# Mutating a nanobody against an HPt domain-containing protein

The target was an HPt domain-containing protein from Noviherbaspirillum autotrophicum.

Target sequence: MREDSAPALGADAGACAEELDVVRGMFGAAFAELATLYRNDGMPRIESLRHAGAARDCAHVAKIAHALGGSSISIGASGLALLCKELELCAKAGELGDFGTRLAAIETEYGRISRKLQAMLQADTIDNGMTFKQQG

Starting nanobody, numbered sequentially along the chain: EVQLVESGGGLVQPGGSLRLSCAASDYTSSTVGSGWYRQAPGKGREFVAAITSTGPTFYADSVKGRFTISRDNSKNTVYLQMNSLRAEDTAVYYCAALTYLIVLKIYWGQGTQVTVSS

This is the structural model for those sequences.
């Protein structure tokens, strides 16, 4: 089940948490460095995206969306990467009529990913107990 | 569907070098990250090195300065150059590729044995 209707912003809508874990498993100890790089780069890119969209600069919107999408897929944030890809395609077509809605969705999802990454990094430094319990 | 084939493992003396190769069916269009892992007998799988499609490389502390990961997209191949090998580098080395076509998925190779022994 699922279940009941929750707000349509669900963190489980795109299997995001599982995909972050896949990338964490791939990068091991280096995941913290990758996640930190992602978080440090993301907000400036979102601000640049806001400015480019306000200026109706389709070429610049497309470039920024492409860059944010690429880094998002590399960290395992495929839902965010899809949002960025959709914006990139619209911008390449010269169509920014729904830019505000698309930017808001990107900002919301980036915030969710950033908080999940922060929580994953903190759990790595503190919590060994639950995985140790799993010795079956 | 991505298939990964590792090669280049073998027996080498301490201080020696080996170059592992991982050939894939498609590193250039859907691959967003590639990496190497190793597993010694009786131990868990350990991260060794990774390279993202956007360029950054990452290494485990135990191999920094000795191992180098690289990618040749024209050959769909990822390499691990291993220099200054030590006995503790003995393990089965696995290649992995992180792909995104419809979903994000990681593919693993079958592994290649590296044995560092005097």
């Amino acid at each position: 089940m699922r279940e009941d209707s929750a707000p349509a912003l669900g963190a489980d809508a795109g299997a995001c948490a599982e995909e972050l874990d896949v990338v964490r498993g791939m990068f091991g100890a280096a995941f913290a460095e990758l996640a930190t790089l992602y978080r440090n780069d993301g907000m400036p890119r979102i601000e640049s995206l806001r400015h480019a969209g306000a200026a109706r600069d389709c070429a610049h919107v497309a470039k920024i969306a492409h860059a944010l999408g690429g880094s998002s897929i590399s960290i395992g944030a495929s839902g965010l990467a899809l949002l960025c890809k959709e914006l990139e395609l619209c911008a390449k077509a010269g169509e920014l009529g729904d830019f505000g809605t698309r930017l808001a969705a990107i900002e919301t999802e980036y915030g969710r990913i950033s908080r999940k990454l922060q929580a994953m990094l903190q759990a790595d430094t503190i919590d060994n107990g639950m995985t140790f319990k799993q010795q079956g | 569907e991505v298939q990964l084939v590792e090669s280049g493992g073998g027996l080498v003396q301490p201080g020696g070098s080996l170059r592992l190769s991982c050939a894939a069916s498609d590193y250039t269009s859907s691959t967003v990250g590639s990496g190497w892992y190793r597993q010694a007998p009786g131990k868990g799988r350990e991260f060794v090195a990774a390279i993202t499609s956007t360029g950054p490389t990452f290494y485990a502390d135990s191999v920094k300065g000795r191992f180098t990961i690289s990618r040749d997209n024209s050959k769909n191949t990822v390499y691990l150059q291993m220099n200054s090998l030590r006995a503790e580098d003995t393990a089965v080395y696995y290649c992995a590729a992180l792909t995104y076509l419809i979903v994000l998925k990681i593919y693993w190779g079958q592994g290649t044995q590296v044995t560092v022994s005097s």

All structures and outcomes here came from computation, and no affinity was measured.

## Round 1: Gly35Tyr + Thr52Ile

Gly35Tyr + Thr52Ile was predicted to boost binding, and the pair became part of the parent sequence. In CDR1, glycine had only grazed the target's Met26, whereas tyrosine lay against both Met26 and Phe27, plausibly covering exposed hydrophobic surface. In CDR2, position 52 moved from the target's Phe27 to Ser74. The pose shifted and some contacts elsewhere disappeared, so this round alone could credit neither mutation.

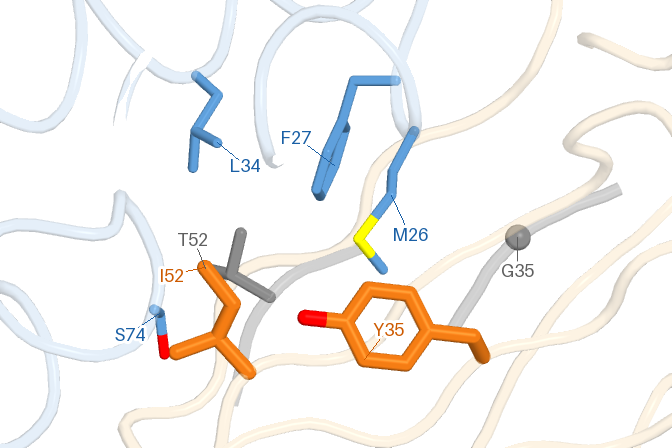
Gly35Tyr + Thr52Ile near Met26, Phe27, Leu34 and Ser74, with old side chains gray, new ones orange and target residues blue. In every panel, a dashed line is a polar contact in that particular model; only those that persist from model to model count as bonds in the text.

## Round 2: Tyr100Leu

Tyr100Leu, in CDR3, was predicted to diminish binding and was dropped. Leucine still touched the target's Ile73, as tyrosine had, but the pose moved. A broad aromatic ring may have suited this surface better than a smaller, branched chain.

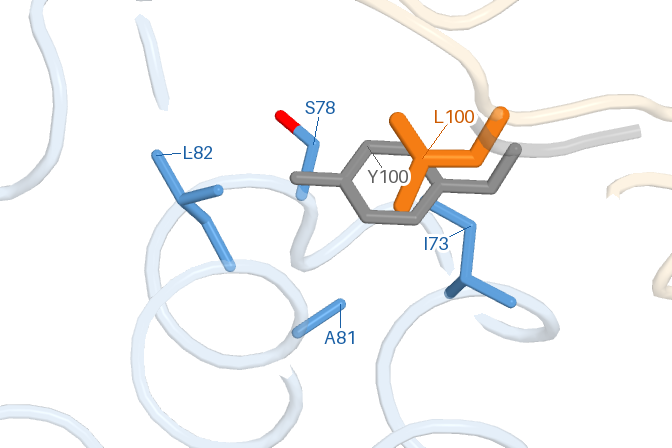
Tyr100Leu beside the target's Ile73, Ser78, Ala81 and Leu82.

## Round 3: Leu104His

With Leu104His, predicted binding stayed about level, so leucine remained. This CDR3 residue had rested against the target's Ile73; in a shifted pose, histidine hydrogen-bonded to that residue's backbone and touched Gly76. The polar gain may merely have offset the lost hydrophobic contact.

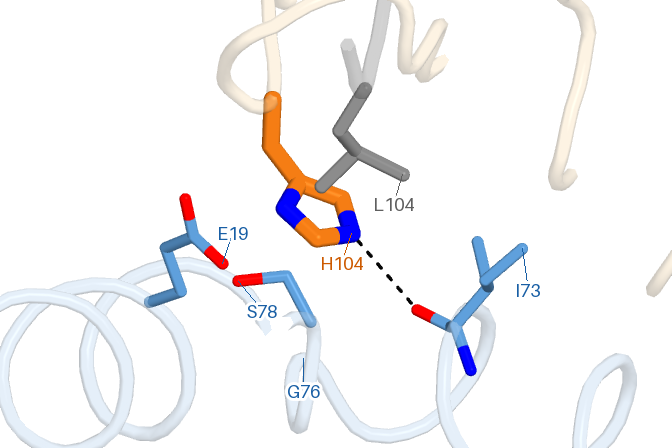
Leu104His with the target's Glu19, Ile73, Gly76 and Ser78.

## Round 4: Thr54Ile

Thr54Ile left predicted binding essentially unchanged and was not kept. Threonine in CDR2 had only skimmed the target's Arg45, Ala67 and Ser71. Isoleucine settled against Gly70 and Ser71, but the closer contact brought no evident benefit.

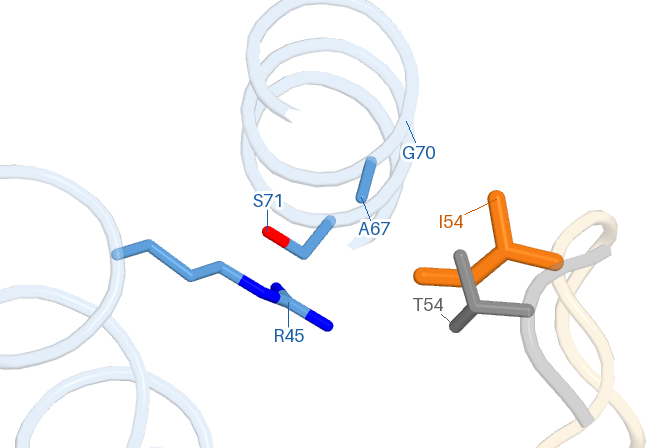
Thr54Ile near the target's Arg45, Ala67, Gly70 and Ser71.

## Round 5: Tyr35Met + Ala50Met

Tyr35Met + Ala50Met was predicted to diminish binding sharply and was discarded. In the parent sequence, Tyr35 and the CDR2 residue Ala50 both met the target's Phe27, with Tyr35 also covering Met26. The variant could not be placed reliably. Crowding around Phe27 was possible, but the mutations' effects could not be separated.

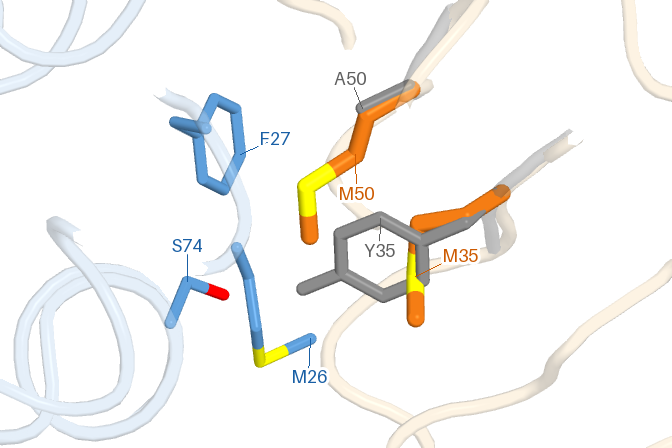
Tyr35Met + Ala50Met laid onto the parent's pose, near the target's Met26, Phe27 and Ser74.

## Round 6: Ile52Asp

Ile52Asp was also set aside, as it was predicted to diminish binding greatly. Isoleucine had leaned on the target's Ser74, while the aspartate variant gave no trustworthy complex. Burying a charge without a partner is costly, which could explain the loss.

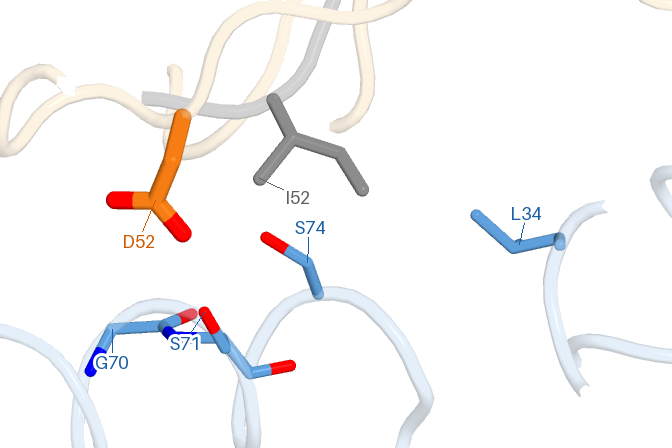
Ile52Asp among the target's Leu34, Gly70, Ser71 and Ser74.

## Round 7: Tyr35Gly + Pro56Thr

Together, Tyr35Gly + Pro56Thr were predicted to diminish binding, and neither was retained. Glycine gave up the target's Phe27 and scarcely reached Met26, while threonine in CDR2 loosened proline's contact with Leu37. In the shifted pose, the binder's Leu98 and Ile106 regained the target's Met26 and Val22, respectively, apparently without compensating. Either mutation could have been responsible.

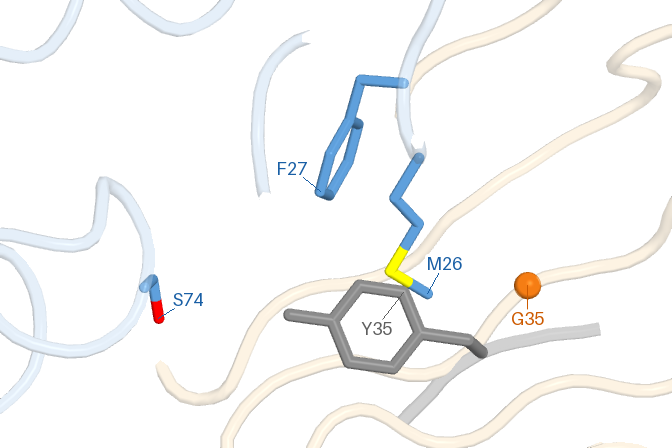
Tyr35Gly beside the target's Met26, Phe27 and Ser74.

## Round 8: Phe58Leu

Predicted binding diminished with Phe58Leu, so CDR2 kept its phenylalanine. The ring had spanned the target's Phe27, Glu33, Leu34 and Leu37. Leucine held all but Phe27, and as the pose moved, the binder's Pro56 lost Leu37. The ring's reach toward another aromatic residue probably mattered.

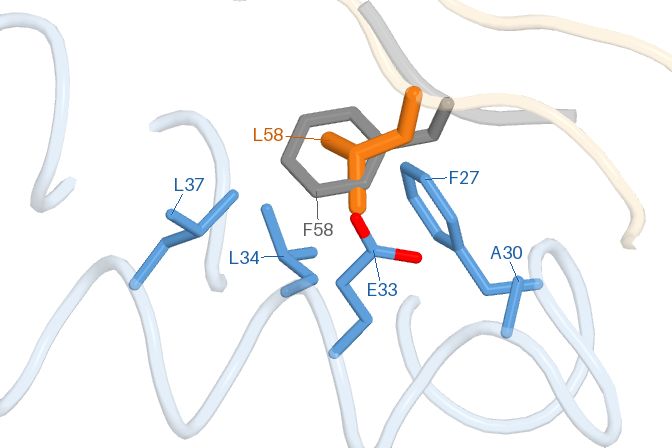
Phe58Leu with the target's Phe27, Ala30, Glu33, Leu34 and Leu37.

## Round 9: Tyr100Arg

Tyr100Arg was predicted to diminish binding severely and went no further. Tyrosine had lain against the target's Ile73, but with arginine the binding geometry was uncertain. Like leucine, arginine lacked the aromatic ring, and its charge may have been a further liability on this nonpolar surface.

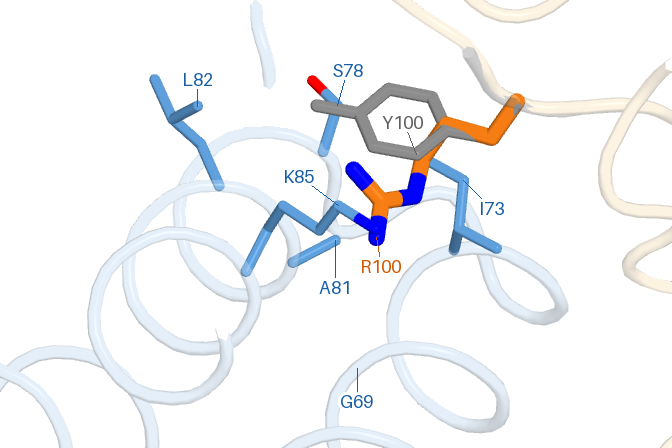
Tyr100Arg laid onto the parent's pose, near the target's Ile73, Ser78, Leu82 and Lys85.

## Round 10: Ala50Pro

Ala50Pro was predicted to diminish binding steeply, and alanine stayed. Its methyl group had sat against the target's Phe27; the proline variant yielded no dependable model. Proline restricts the backbone and lacks an amide hydrogen, so it may have distorted this snug site.

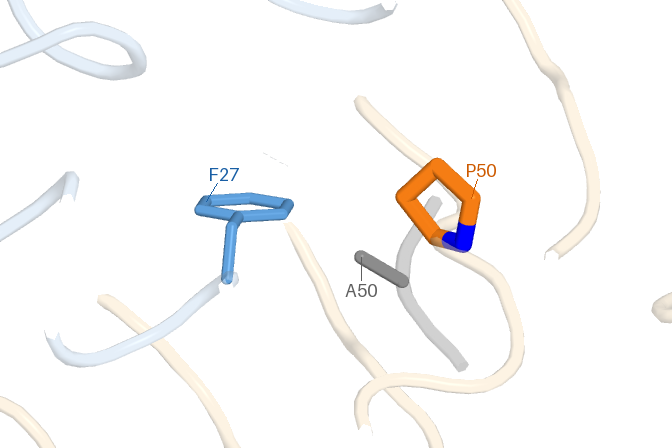
Ala50Pro next to the target's Phe27.

## Round 11: Thr54Asp

Thr54Asp made little difference to predicted binding and was not adopted. Where threonine had only brushed the target's Arg45, aspartate formed a salt bridge with it in an altered pose. Such a pair may barely repay the cost of stripping water from the charges.

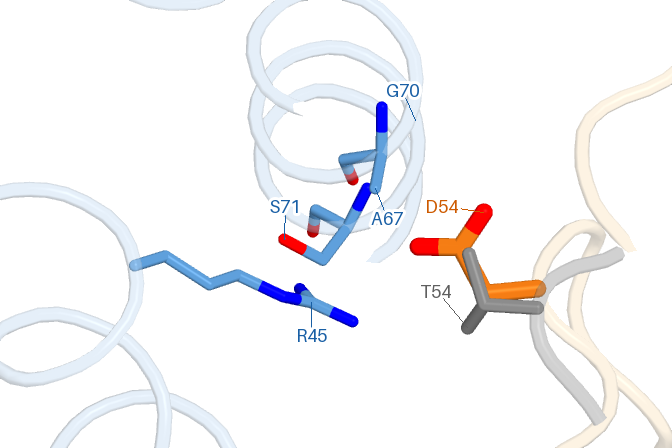
Thr54Asp near the target's Arg45, Ala67, Gly70 and Ser71.

## Round 12: Tyr35Lys

Predicted binding held roughly steady with Tyr35Lys, and the parent sequence kept tyrosine. Lysine lost the target's Phe27 but lay along Met26 and hydrogen-bonded to its backbone. The pose rearranged, with the binder's Phe47 and Phe58 also leaving Phe27 while other contacts formed. A long chain with a polar tip could apparently stand in for the ring.

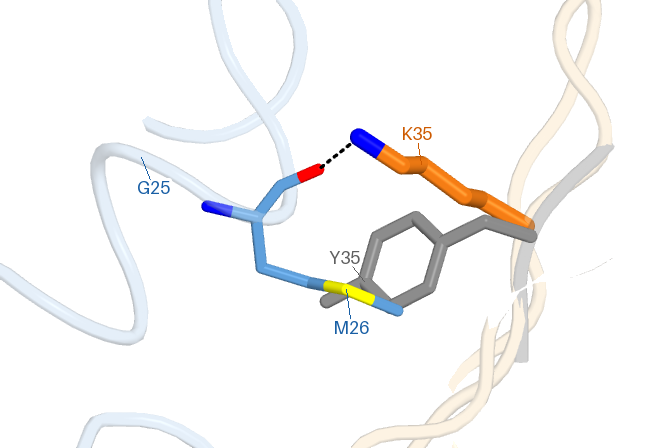
Tyr35Lys by the target's Gly25 and Met26, with the old binder laid onto the new pose.

## Round 13: Thr54Gln

Thr54Gln was predicted to boost binding and entered the parent sequence. Glutamine replaced threonine's glancing contacts with a closer fit against the target's Gly70, where the lack of a side chain leaves the helix backbone accessible. Isoleucine had reached Gly70 without benefit, however, so the contacts did not explain the gain.

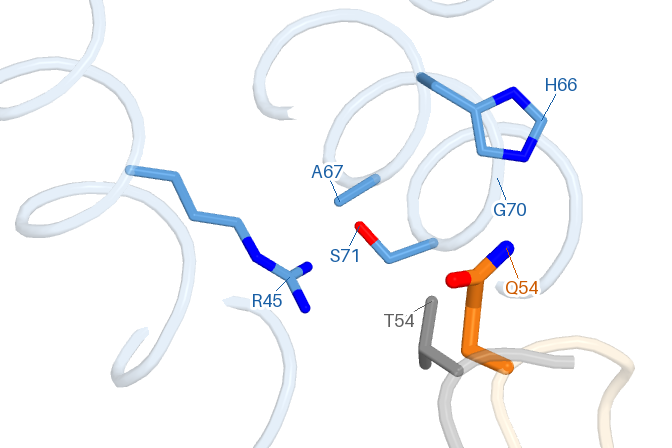
Thr54Gln among the target's Arg45, His66, Ala67, Gly70 and Ser71.

## Round 14: Leu104Tyr

Leu104Tyr was predicted to boost binding and was carried forward too. In the current parent's model, leucine touched the target's Glu19. Tyrosine preserved that contact, reached Gly76 and hydrogen-bonded to the Ile73 backbone. Histidine had made the same additions without touching Glu19, suggesting that the larger ring helped by spanning the whole site.

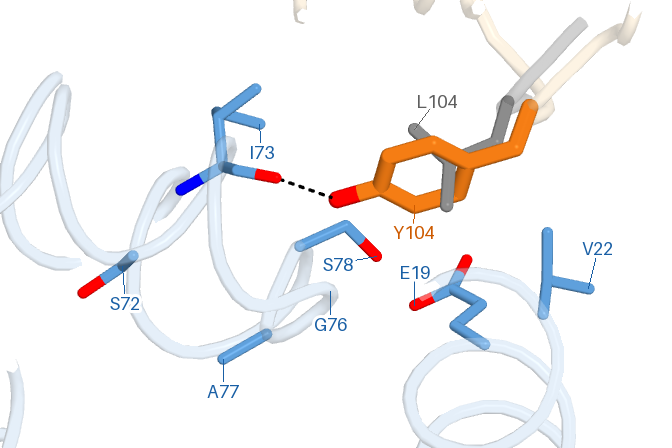
Leu104Tyr with the target's Glu19, Ile73, Gly76 and Ser78.

## Round 15: Tyr35Gly

On its own, Tyr35Gly was predicted to diminish binding, and it was rejected. Glycine again lost the target's Phe27 and hardly met Met26, and new contacts from the binder's Phe58, Ala96 and Leu98 did not make up for it. This isolated the value of Tyr35, probably its coverage of the hydrophobic patch.

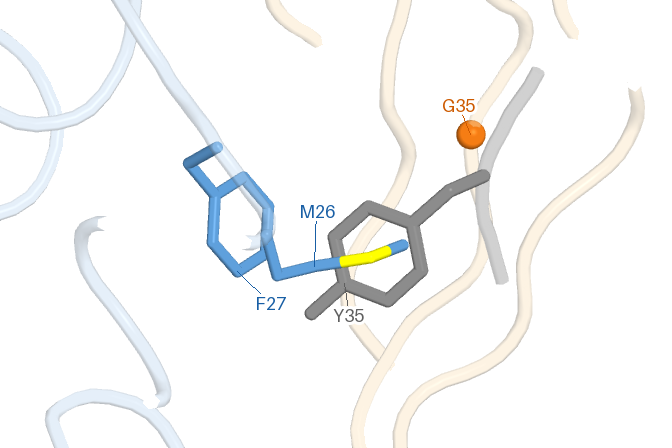
Tyr35Gly beside the target's Met26 and Phe27.

## Round 16: Gln54Tyr

Gln54Tyr was about neutral for predicted binding, so glutamine remained. Tyrosine kept glutamine's contact with the target's Gly70 and extended to Ser71 and Ser74. Once more, a wider footprint at this position did not translate into a gain.

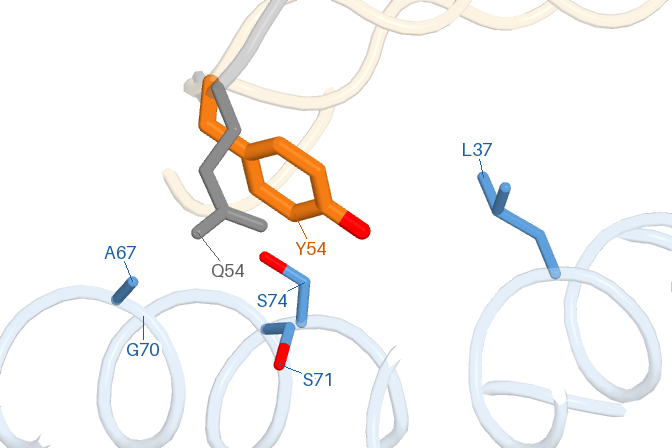
Gln54Tyr near the target's Leu37, Gly70, Ser71 and Ser74.

## Round 17: Ala50Trp

Ala50Trp was predicted to diminish binding drastically and was abandoned. Alanine had fitted against the target's Phe27, but the tryptophan variant could not be positioned with confidence. Alongside the proline and methionine variants, this suggested room for little more than a methyl group.

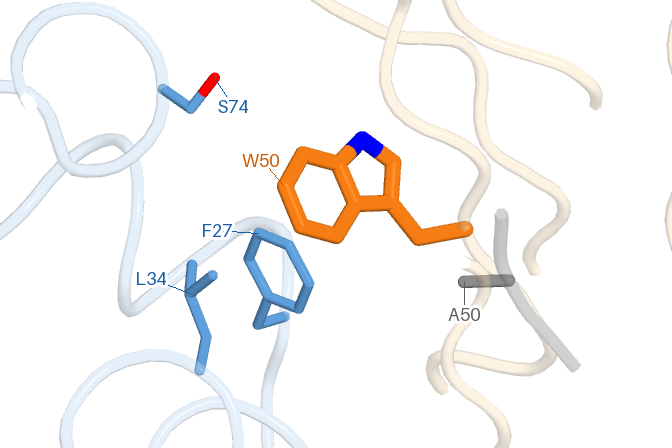
Ala50Trp with the target's Phe27, Leu34 and Ser74.

## Round 18: Val32Asn

Val32Asn, in CDR1, was predicted to diminish binding, leaving the parent sequence unchanged. Valine had touched the target's Ile73 and Ser74, while asparagine kept only Ile73. A polar amide was probably a poorer match for that hydrophobic side chain.

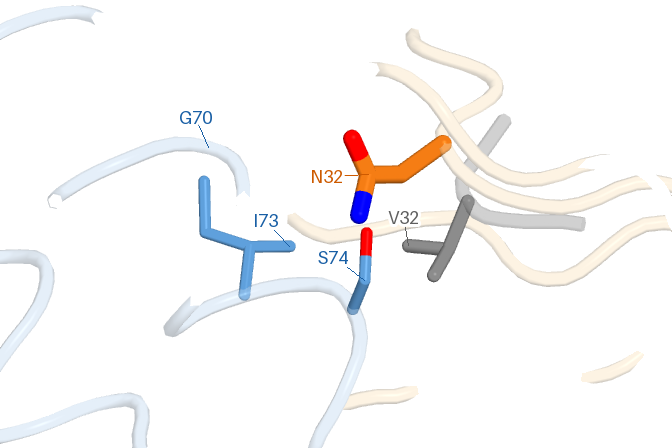
Val32Asn beside the target's Gly70, Ile73 and Ser74.

## What the predictions favor

The best design carried Gly35Tyr + Thr52Ile + Thr54Gln + Leu104Tyr. It had a confidently modelled interface and was predicted to bind far better than the starting nanobody.

Final sequence: EVQLVESGGGLVQPGGSLRLSCAASDYTSSTVGSYWYRQAPGKGREFVAAIISQGPTFYADSVKGRFTISRDNSKNTVYLQMNSLRAEDTAVYYCAALTYLIVYKIYWGQGTQVTVSS

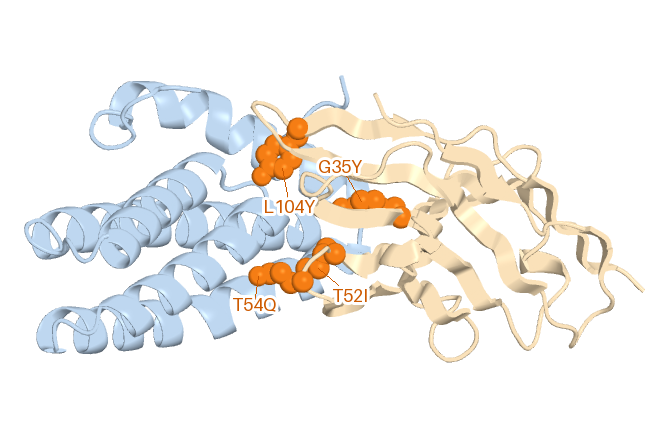
The final complex, with the target pale blue, the binder pale orange and side chains that differ from the start as orange spheres.

The predictions favored covering the target's Met26 and Phe27 with large side chains around a small Ala50. Binder position 35 suited tyrosine and tolerated lysine, while position 58 preferred phenylalanine to leucine. The framework residues Tyr37 and Phe47 also met this patch, and Lys64 formed a salt bridge with the target's Glu33, though none of these was mutated.

Around the target's Ile73 and Ser74, the models favored nonpolar residues at binder positions 32 and 52, tyrosine at 100, and a tyrosine at 104 that combined surface contact with a backbone hydrogen bond. Position 54, by the target's Gly70, was permissive, with glutamine and tyrosine faring best.

The changes to avoid, by these predictions, were bulk or proline at position 50, aspartate at 52, arginine or leucine at 100, asparagine at 32 and glycine at 35. An extra contact or salt bridge alone was no assurance of stronger predicted binding.